# Swaps in an antibody Fv against ribosomal protein bS18

The target is small ribosomal subunit protein bS18 from Frankiaceae: MTNRQRRPVKNPRKKPDILIERGITYVDYKDTALLRMFISDRGKIRSRRVTGLTPKQHREIARAIKNAREMALLPYSTRPR

The starting Fv, with heavy (HC) and light (LC) chains each numbered sequentially: VH: QVQLQQSRAELARPGASVKMSCKASGYTFSKGVMQWVKQRPGQALEWIGYIVVRKDTVKNNQKFKDKATLTADKSSSTAYMQLSSLTSDDSAVYYCARLGSNNDYWGQGTTLTVSS VL: DIVLTQSPAILSVTPGDSVSLSCRASQSIDFYLHWYQQRSHESPRLLITYSNVRASGIPSRFSGNGSGTDFTLNINSVETEDFGMYFCQQTSSGQYTFGGGTKLEIK

Here is the predicted structure of the unmutated complex.
């Protein structure tokens, strides 16, 4: 037994493992259902703060959403309704 | 087609242990994440935890960390859950589930009855 | 733990009615809210994931919305196969929780 039995308090905030819990090891940028996970009710791309994506992942996701919108597979963001 | 076949119903005495299985087919088991859920009769669902099969890593509900042990065998495409130190509160249906980006697959459930 | 409160506990309707089921979180869960259906004697079935994404094979009469603490599952024109239990689940923290459920029953 070590003295490391103390409560862990150094990083209480946890980001969801959005890709892991869905068994996603790579992002298929043609999978519109996957891309919709990152789009809010108003059609905006969700921020890295709430998704927990790395900067690289976020850029890849954002690019994929842009491409899908240009192919009419996903909606563009809309004004508040 | 994805299928999750769970082991048959278990009857156990208090203090014993049981190990349930969830055999997967129709997808690449080693790339998946298997979740486990408890449901007592007439009650809500309870999340037990999941295992990331490729990494052999487990994330569990702290409520179950000393109760449930999650493992997976890649060669047989089977996930396991062992419940230890059984009490009547452990009597429930237990489900395994595999979730994808836009779909889900659930086993049929394994009923555990713990009686003295 | 994050508590999810579902309301109403029981919702009695006639086929063809449109209904909304509520799930409220005790603290913000951003968009990490999922809806499941469970018919009597069946396994749960994913309806809506990440607040507003309809799962594969789910009819378009089901929709979801919300963020933060207040979430809604909408069922437009209830059909006889829709009666059963509905649970919400949050995955915003490392300790996932389910709501207590709403029973959708025939009036």
């Amino acid at each position: 037994m070590t003295n490391r039995q103390r409560r862990p308090v150094k990083n209480p905030r946890k980001k969801p493992d959005i890709l892991i819990e869905r068994g996603i090891t790579y992002v298929d940028y043609k999978d519109t259902a996957l891309l919709r996970m990152f789009i809010s009710d108003r059609g905006k791309i969700r921020s890295r703060r709430v998704t927990g994506l790395t900067p690289k992942q976020h850029r890849e996701i954002a690019r994929a959403i842009k491409n899908a919108r240009e192919m009419a597979l996903l909606p563009y963001s809309t004004r508040p309704r | 087609q994805v299928q999750l076949q769970q082991s048959r119903a278990e009857l156990a005495r208090p203090g014993a242990s049981v190990k349930m299985s969830c055999k997967a087919s129709g997808y690449t088991f080693s790339k998946g994440v298997m979740q486990w859920v408890k449901q007592r009769p007439g009650q809500a669902l309870e999340w037990i935890g999941y295992i990331v099969v490729r990494k052999d890593t487990v994330k569990n509900n702290q409520k179950f960390k000393d109760k449930a042990t999650l493992t997976a065998d890649k060669s047989s495409s089977t996930a396991y859950m062992q419940l230890s130190s059984l009490t009547s509160d452990d009597s429930a249906v237990y489900y395994c589930a595999r979730l994808g980006s836009n779909n889900d697959y659930w086993g049929q459930g394994t009923t555990l009855t713990v009686s003295s | 733990d994050i508590v999810l409160t579902q309301s109403p506990a029981i919702l009695s309707v006639t086929p063809g009615d449109s209904v909304s089921l509520s799930c409220r979180a005790s603290q913000s869960i951003d968009f990490y809210l999922h809806w499941y259906q469970q018919r009597s004697h069946e396994s749960p079935r994913l309806l809506i994931t990440y607040s507003n994404v309809r799962a594969s094979g789910i009819p378009s009469r089901f929709s979801g919305n919300g963020s933060g603490t207040d979430f809604t599952l909408n069922i437009n024109s209830v059909e006889t196969e829709d009666f059963g239990m509905y649970f919400c689940q949050q995955t915003s923290s490392g300790q996932y929780t389910f709501g207590g459920g709403t029973k959708l029953e025939i009036k």

All structures and binding outcomes here are computed, not measured.

## LC T49D

LC T49D moves predicted affinity up from the starting design. Framework residue LC Thr49 only grazes target Arg22, whereas aspartate forms a salt bridge with it. Pairing that positive charge probably explains the gain, and this becomes the working design.

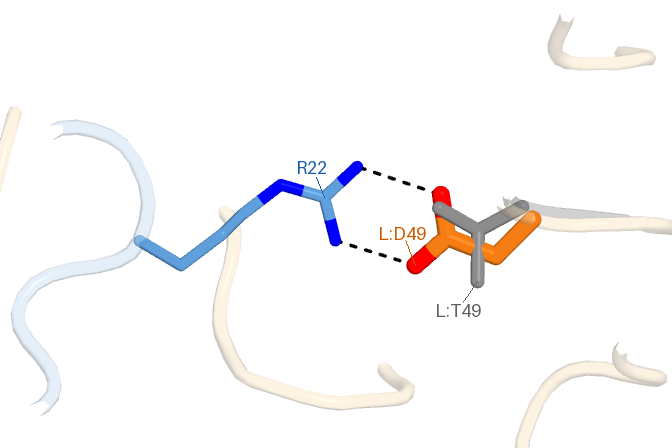
LC T49D beside target Arg22, with the old side chain gray, the new one orange and the target blue. Dashes in these pictures mark polar contacts in a single prediction; some don't hold up in repeat predictions, and the text doesn't count them.

## LC Y32R

LC Y32R greatly helps modelled binding. In CDR-L1, tyrosine lies against target Pro16 and Ile18 and hydrogen-bonds to the backbone of Val50 and Thr51. Arginine keeps these contacts, adding a hydrogen bond to the target's Pro16 backbone and a salt bridge with Glu21. Its long, positive side chain seems well suited to this cluster of oxygens.

Elsewhere, LC Ser92 gains a hydrogen bond to target Lys15, and LC Gly66 loses one to target Asp41. The swap is carried forward.

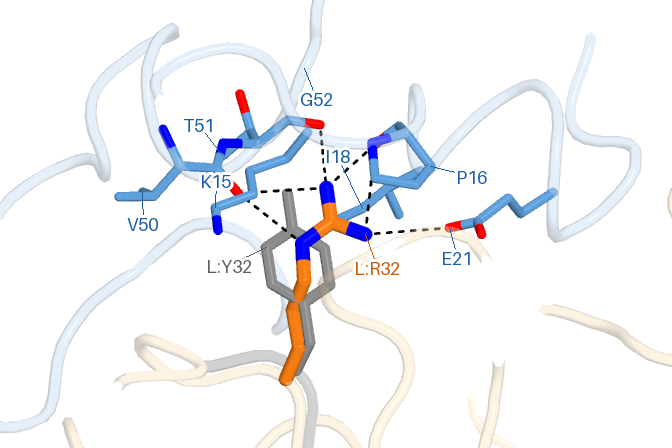
LC Y32R among target Pro16, Ile18, Glu21, Val50 and Thr51.

## LC Y50H

LC Y50H is likely to be very detrimental to binding relative to the working design. LC Tyr50, in CDR-L2, rests on target Ile18, Arg22 and Met37. Histidine yields no reliable model of the complex, perhaps because its smaller, more polar ring covers this patch poorly.

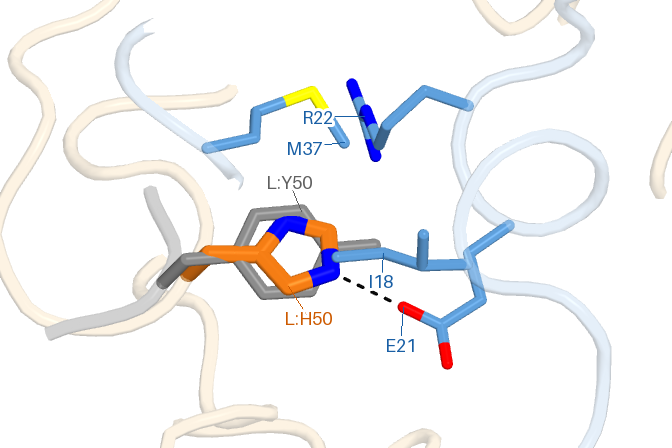
LC Y50H with target Ile18, Glu21, Arg22 and Met37.

## LC Y50T

LC Y50T is predicted to underperform the working design by a wide margin. Threonine keeps target Met37 but loses Ile18 and Arg22. Despite new contacts nearby, hydrogen bonds from HC Gly100 to target Arg22 and from LC Tyr96 to target Glu21 also disappear. A short side chain apparently cannot span the patch.

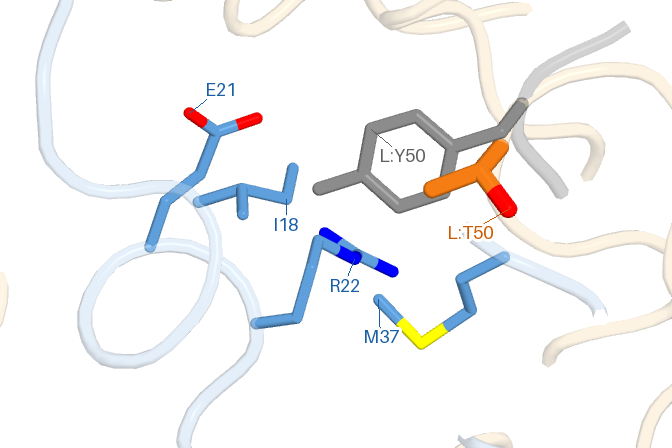
LC Y50T with target Ile18, Glu21, Arg22 and Met37.

## LC S92H

Relative to the working design, LC S92H makes the Fv a much poorer predicted binder. The CDR-L3 serine hydrogen-bonds to target Lys15, while histidine merely leans on it, and the lysine's salt bridge with LC Asp30 is lost. The ring may displace the lysine from its polar partners.

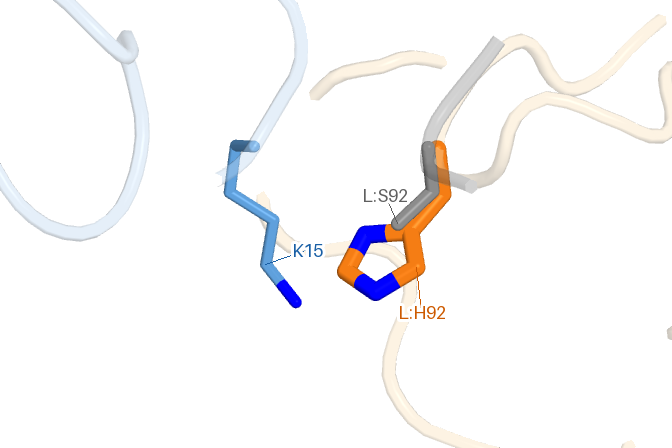
LC S92H beside target Lys15.

## LC D49E

LC D49E sends predicted affinity sharply down. Glutamate still forms the salt bridge with target Arg22, while HC Ser101 shifts from target Leu34 to Ile24. The extra methylene may alter how the Fv sits, but the contacts do not explain so large a loss.

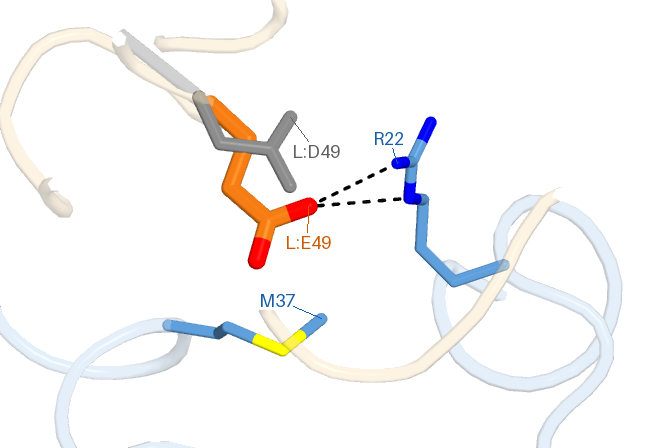
LC D49E with target Arg22 and Met37.

## LC D30G/R32K

LC D30G/R32K badly hurts modelled binding. In the working design, LC Asp30 pairs with target Lys15 and touches Val50, while LC Arg32 engages target Glu21 and nearby backbone. The new design cannot be placed confidently. Glycine removes a charge and lysine offers fewer hydrogen-bond donors, so either could be responsible.

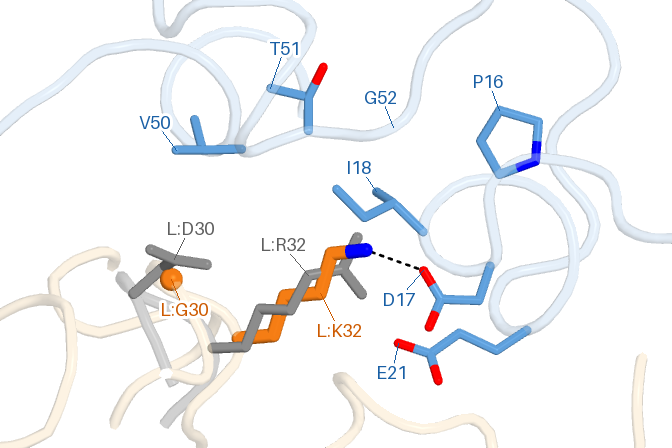
LC D30G/R32K with target Pro16, Ile18, Glu21, Val50 and Thr51.

## LC F31M

LC F31M is expected to be strongly detrimental to binding. LC Phe31, in CDR-L1, nestles against target Ile18, Arg46 and Val50. With methionine the binding geometry is uncertain, suggesting that a flexible hydrophobic chain is a poor substitute for the flat ring.

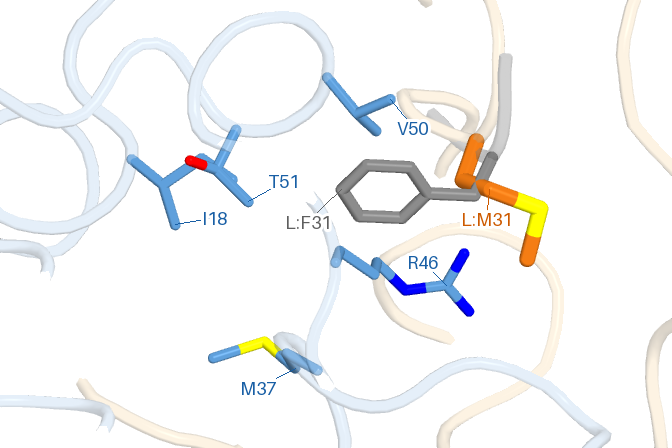
LC F31M with target Ile18, Arg46 and Val50.

## LC Y96R

LC Y96R roughly matches the working design in predicted binding. The CDR-L3 tyrosine's hydrogen bond and packing with target Glu21 give way to a salt bridge, and HC Tyr50 picks up both kinds of contact with that glutamate. The exchange appears to balance out, and the swap is not kept.

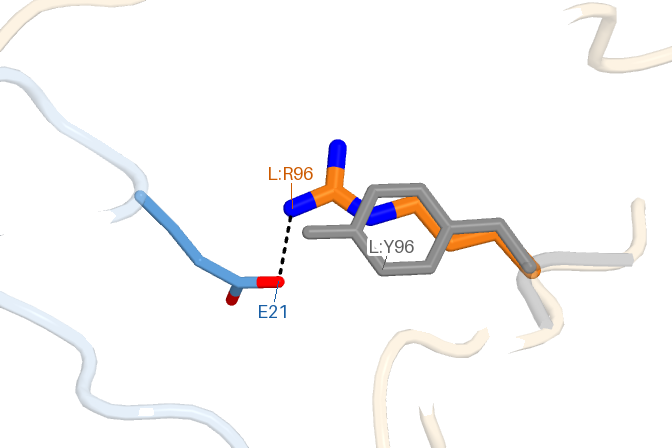
LC Y96R beside target Glu21.

## LC F31I

LC F31I makes the Fv a far poorer predicted binder than the working design. No dependable pose shows whether isoleucine takes over the ring's contacts with target Ile18, Arg46 and Val50. As with methionine, hydrophobicity alone seems insufficient.

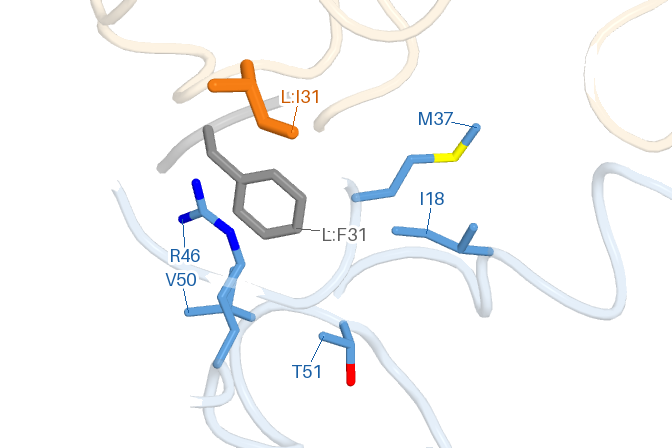
LC F31I with target Ile18, Arg46 and Val50.

## HC S101F

With HC S101F, computed affinity falls steeply. The CDR-H3 serine touches target Leu34, and phenylalanine extends this to Ala33 and Met37, while the LC gains hydrogen bonds to the target. These contacts leave the loss unexplained: a busier interface need not be a better one.

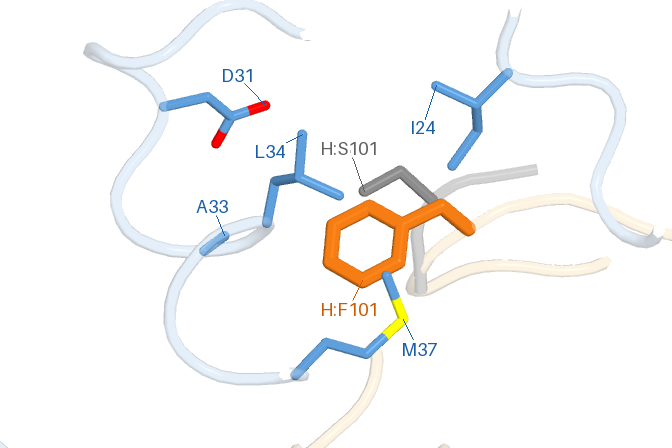
HC S101F with target Ala33, Leu34 and Met37.

## LC D49P

LC D49P hurts predicted binding severely. The salt bridge to target Arg22 vanishes, and proline makes no lasting target contact. New HC contacts with target Arg22, Gly23 and Ile24 do not compensate. The missing charge probably matters, and proline may also strain the framework.

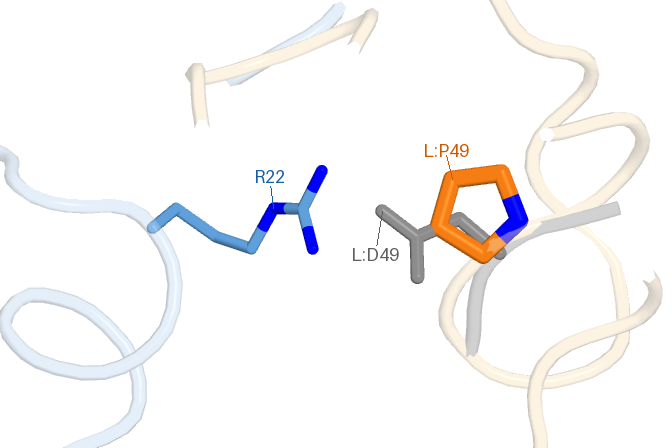
LC D49P beside target Arg22.

## LC F31L/R32N

LC F31L/R32N is likely to do great harm to binding. It replaces both the ring against target Ile18, Arg46 and Val50 and the arginine that reaches target Glu21, and no trustworthy pose emerges. Leucine is not aromatic and asparagine is short and neutral, but their effects cannot be separated.

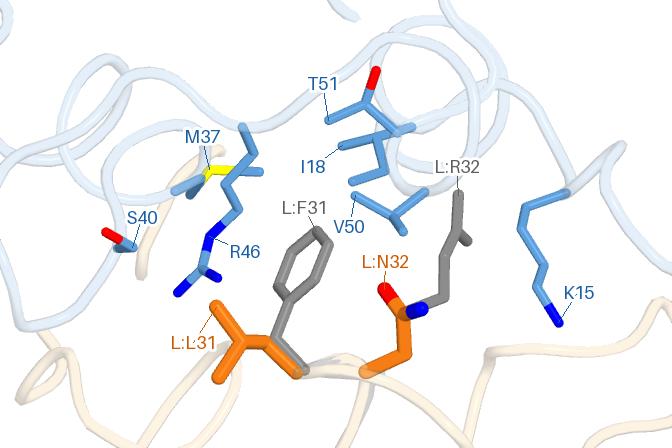
LC F31L/R32N laid onto the earlier design's pose, with target Lys15, Ile18, Arg46 and Val50.

## LC S92Q

LC S92Q falls far behind the working design in predicted binding. Like histidine, glutamine trades the hydrogen bond to target Lys15 for simple packing, and LC Asp30 loses its salt bridge. Both replacements are polar, so serine's small size may be what counts.

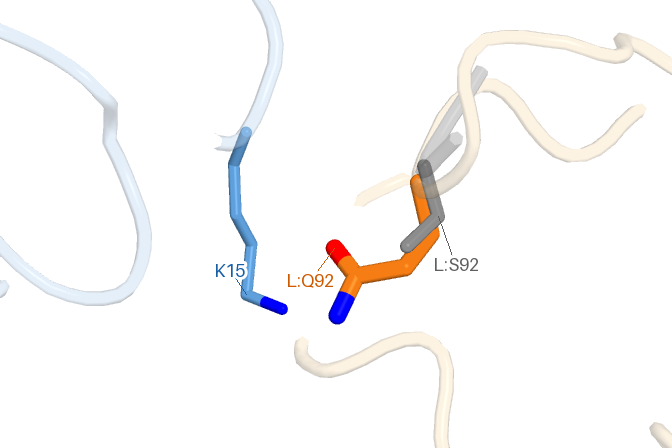
LC S92Q beside target Lys15.

## HC G100M/LC Y50S

HC G100M/LC Y50S gives a much weaker predicted binder than the working design. In CDR-H3, the backbone of HC Gly100 hydrogen-bonds to target Arg22, which methionine only brushes. LC Ser50 gives up tyrosine's packing for glancing contact with target Met37 and Arg46. This resembles LC Y50T, although either swap could contribute.

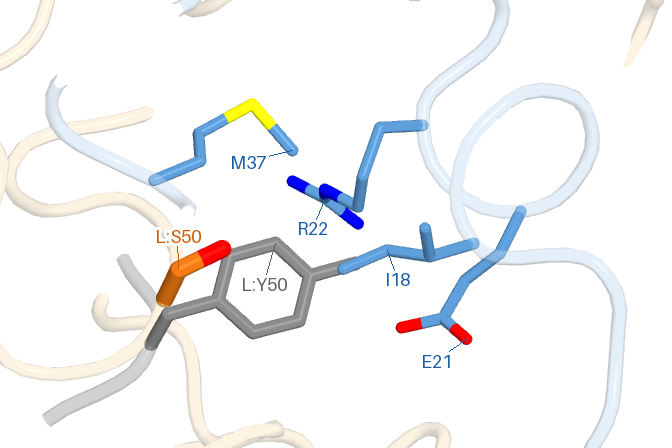
LC Y50S with target Ile18, Glu21, Arg22 and Met37.

## HC N102D/LC V53H

HC N102D/LC V53H takes predicted affinity far down. In the working design, HC Asn102 of CDR-H3 sits against target Ala33 and Met37, and LC Val53 of CDR-L2 against target Arg36. The new complex is too uncertain to interpret. A charge beside nonpolar residues could be costly, as could histidine's bulk.

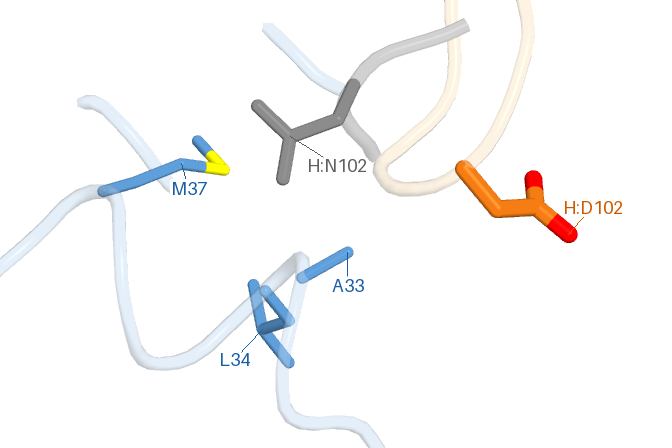
HC N102D laid onto the earlier design's pose, with target Ala33, Leu34 and Met37.

## HC L99I/LC S51T

HC L99I/LC S51T helps modelled binding. In CDR-H3, HC Leu99 hardly reaches target Arg22, whereas isoleucine settles against it. HC Arg98 gains a hydrogen bond to that residue's backbone, and HC Ser101 adds contact with target Ile24.

At LC position 51, in CDR-L2, neither serine nor threonine contacts the target consistently. Both new side chains are beta-branched and might steady their loops, so neither earns sole credit. Both enter the working design.

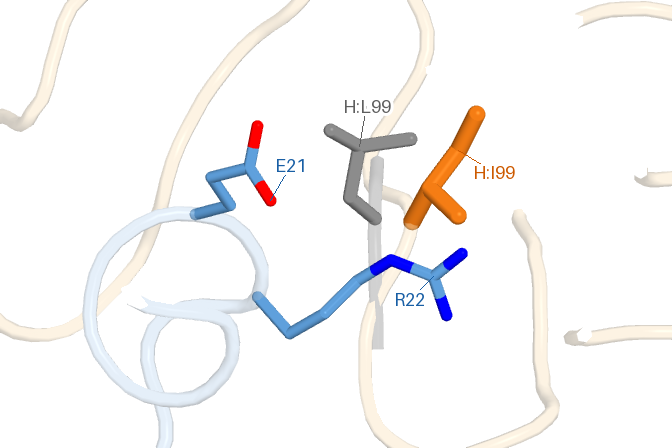
HC L99I with target Glu21 and Arg22.

## LC Y50H/N52D

LC Y50H/N52D is expected to be highly detrimental relative to the updated working design. It alters the tyrosine covering target Ile18, Arg22 and Met37 and the CDR-L2 asparagine that hydrogen-bonds to target Asp41, leaving no reliable pose. The new aspartate might repel target Asp41, but LC Y50H alone already gives a similar result in the earlier design.

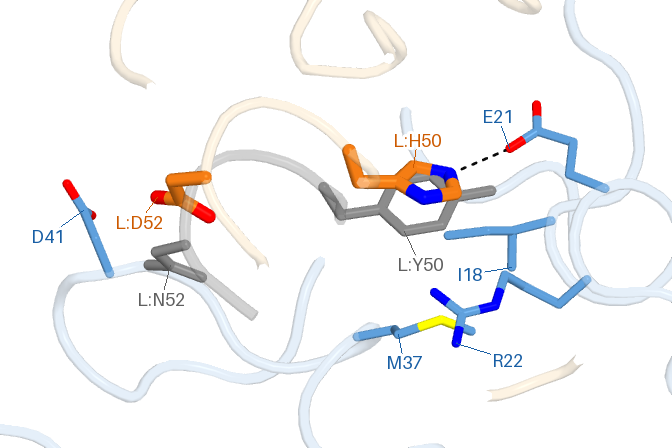
LC Y50H/N52D with target Ile18, Arg22, Met37 and Asp41.

## HC L99I with LC Y32R/T49D/S51T

The best design overall carries these swaps and has a confidently modelled interface. It is predicted to bind far better than the starting Fv: VH: QVQLQQSRAELARPGASVKMSCKASGYTFSKGVMQWVKQRPGQALEWIGYIVVRKDTVKNNQKFKDKATLTADKSSSTAYMQLSSLTSDDSAVYYCARIGSNNDYWGQGTTLTVSS VL: DIVLTQSPAILSVTPGDSVSLSCRASQSIDFRLHWYQQRSHESPRLLIDYTNVRASGIPSRFSGNGSGTDFTLNINSVETEDFGMYFCQQTSSGQYTFGGGTKLEIK

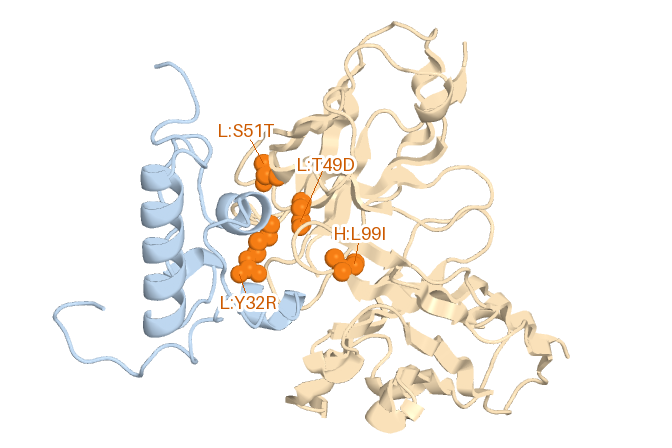
The final complex, with the target pale blue, the binder pale orange and side chains that differ from the start as orange spheres.

## What bS18 wants from a binder

The predictions favor opposite charges facing the target's helical Glu21 and Arg22. LC Arg32 pairs with the former while also bonding to target backbone, and LC Asp49 pairs with the latter. Charge alone is not enough: glutamate at LC 49 fares much worse, and arginine at LC 96 brings no clear gain.

Around target Ile18, they favor the aromatic rings of LC Phe31 and LC Tyr50. At target Lys15, they favor small, polar LC Ser92, which leaves the salt bridge from LC Asp30 intact. HC Ile99 and LC Thr51 are supported only as a pair.

The predictions argue against aliphatic side chains at LC 31, proline at LC 49, smaller residues at LC 50, larger ones at LC 92 and phenylalanine at HC 101.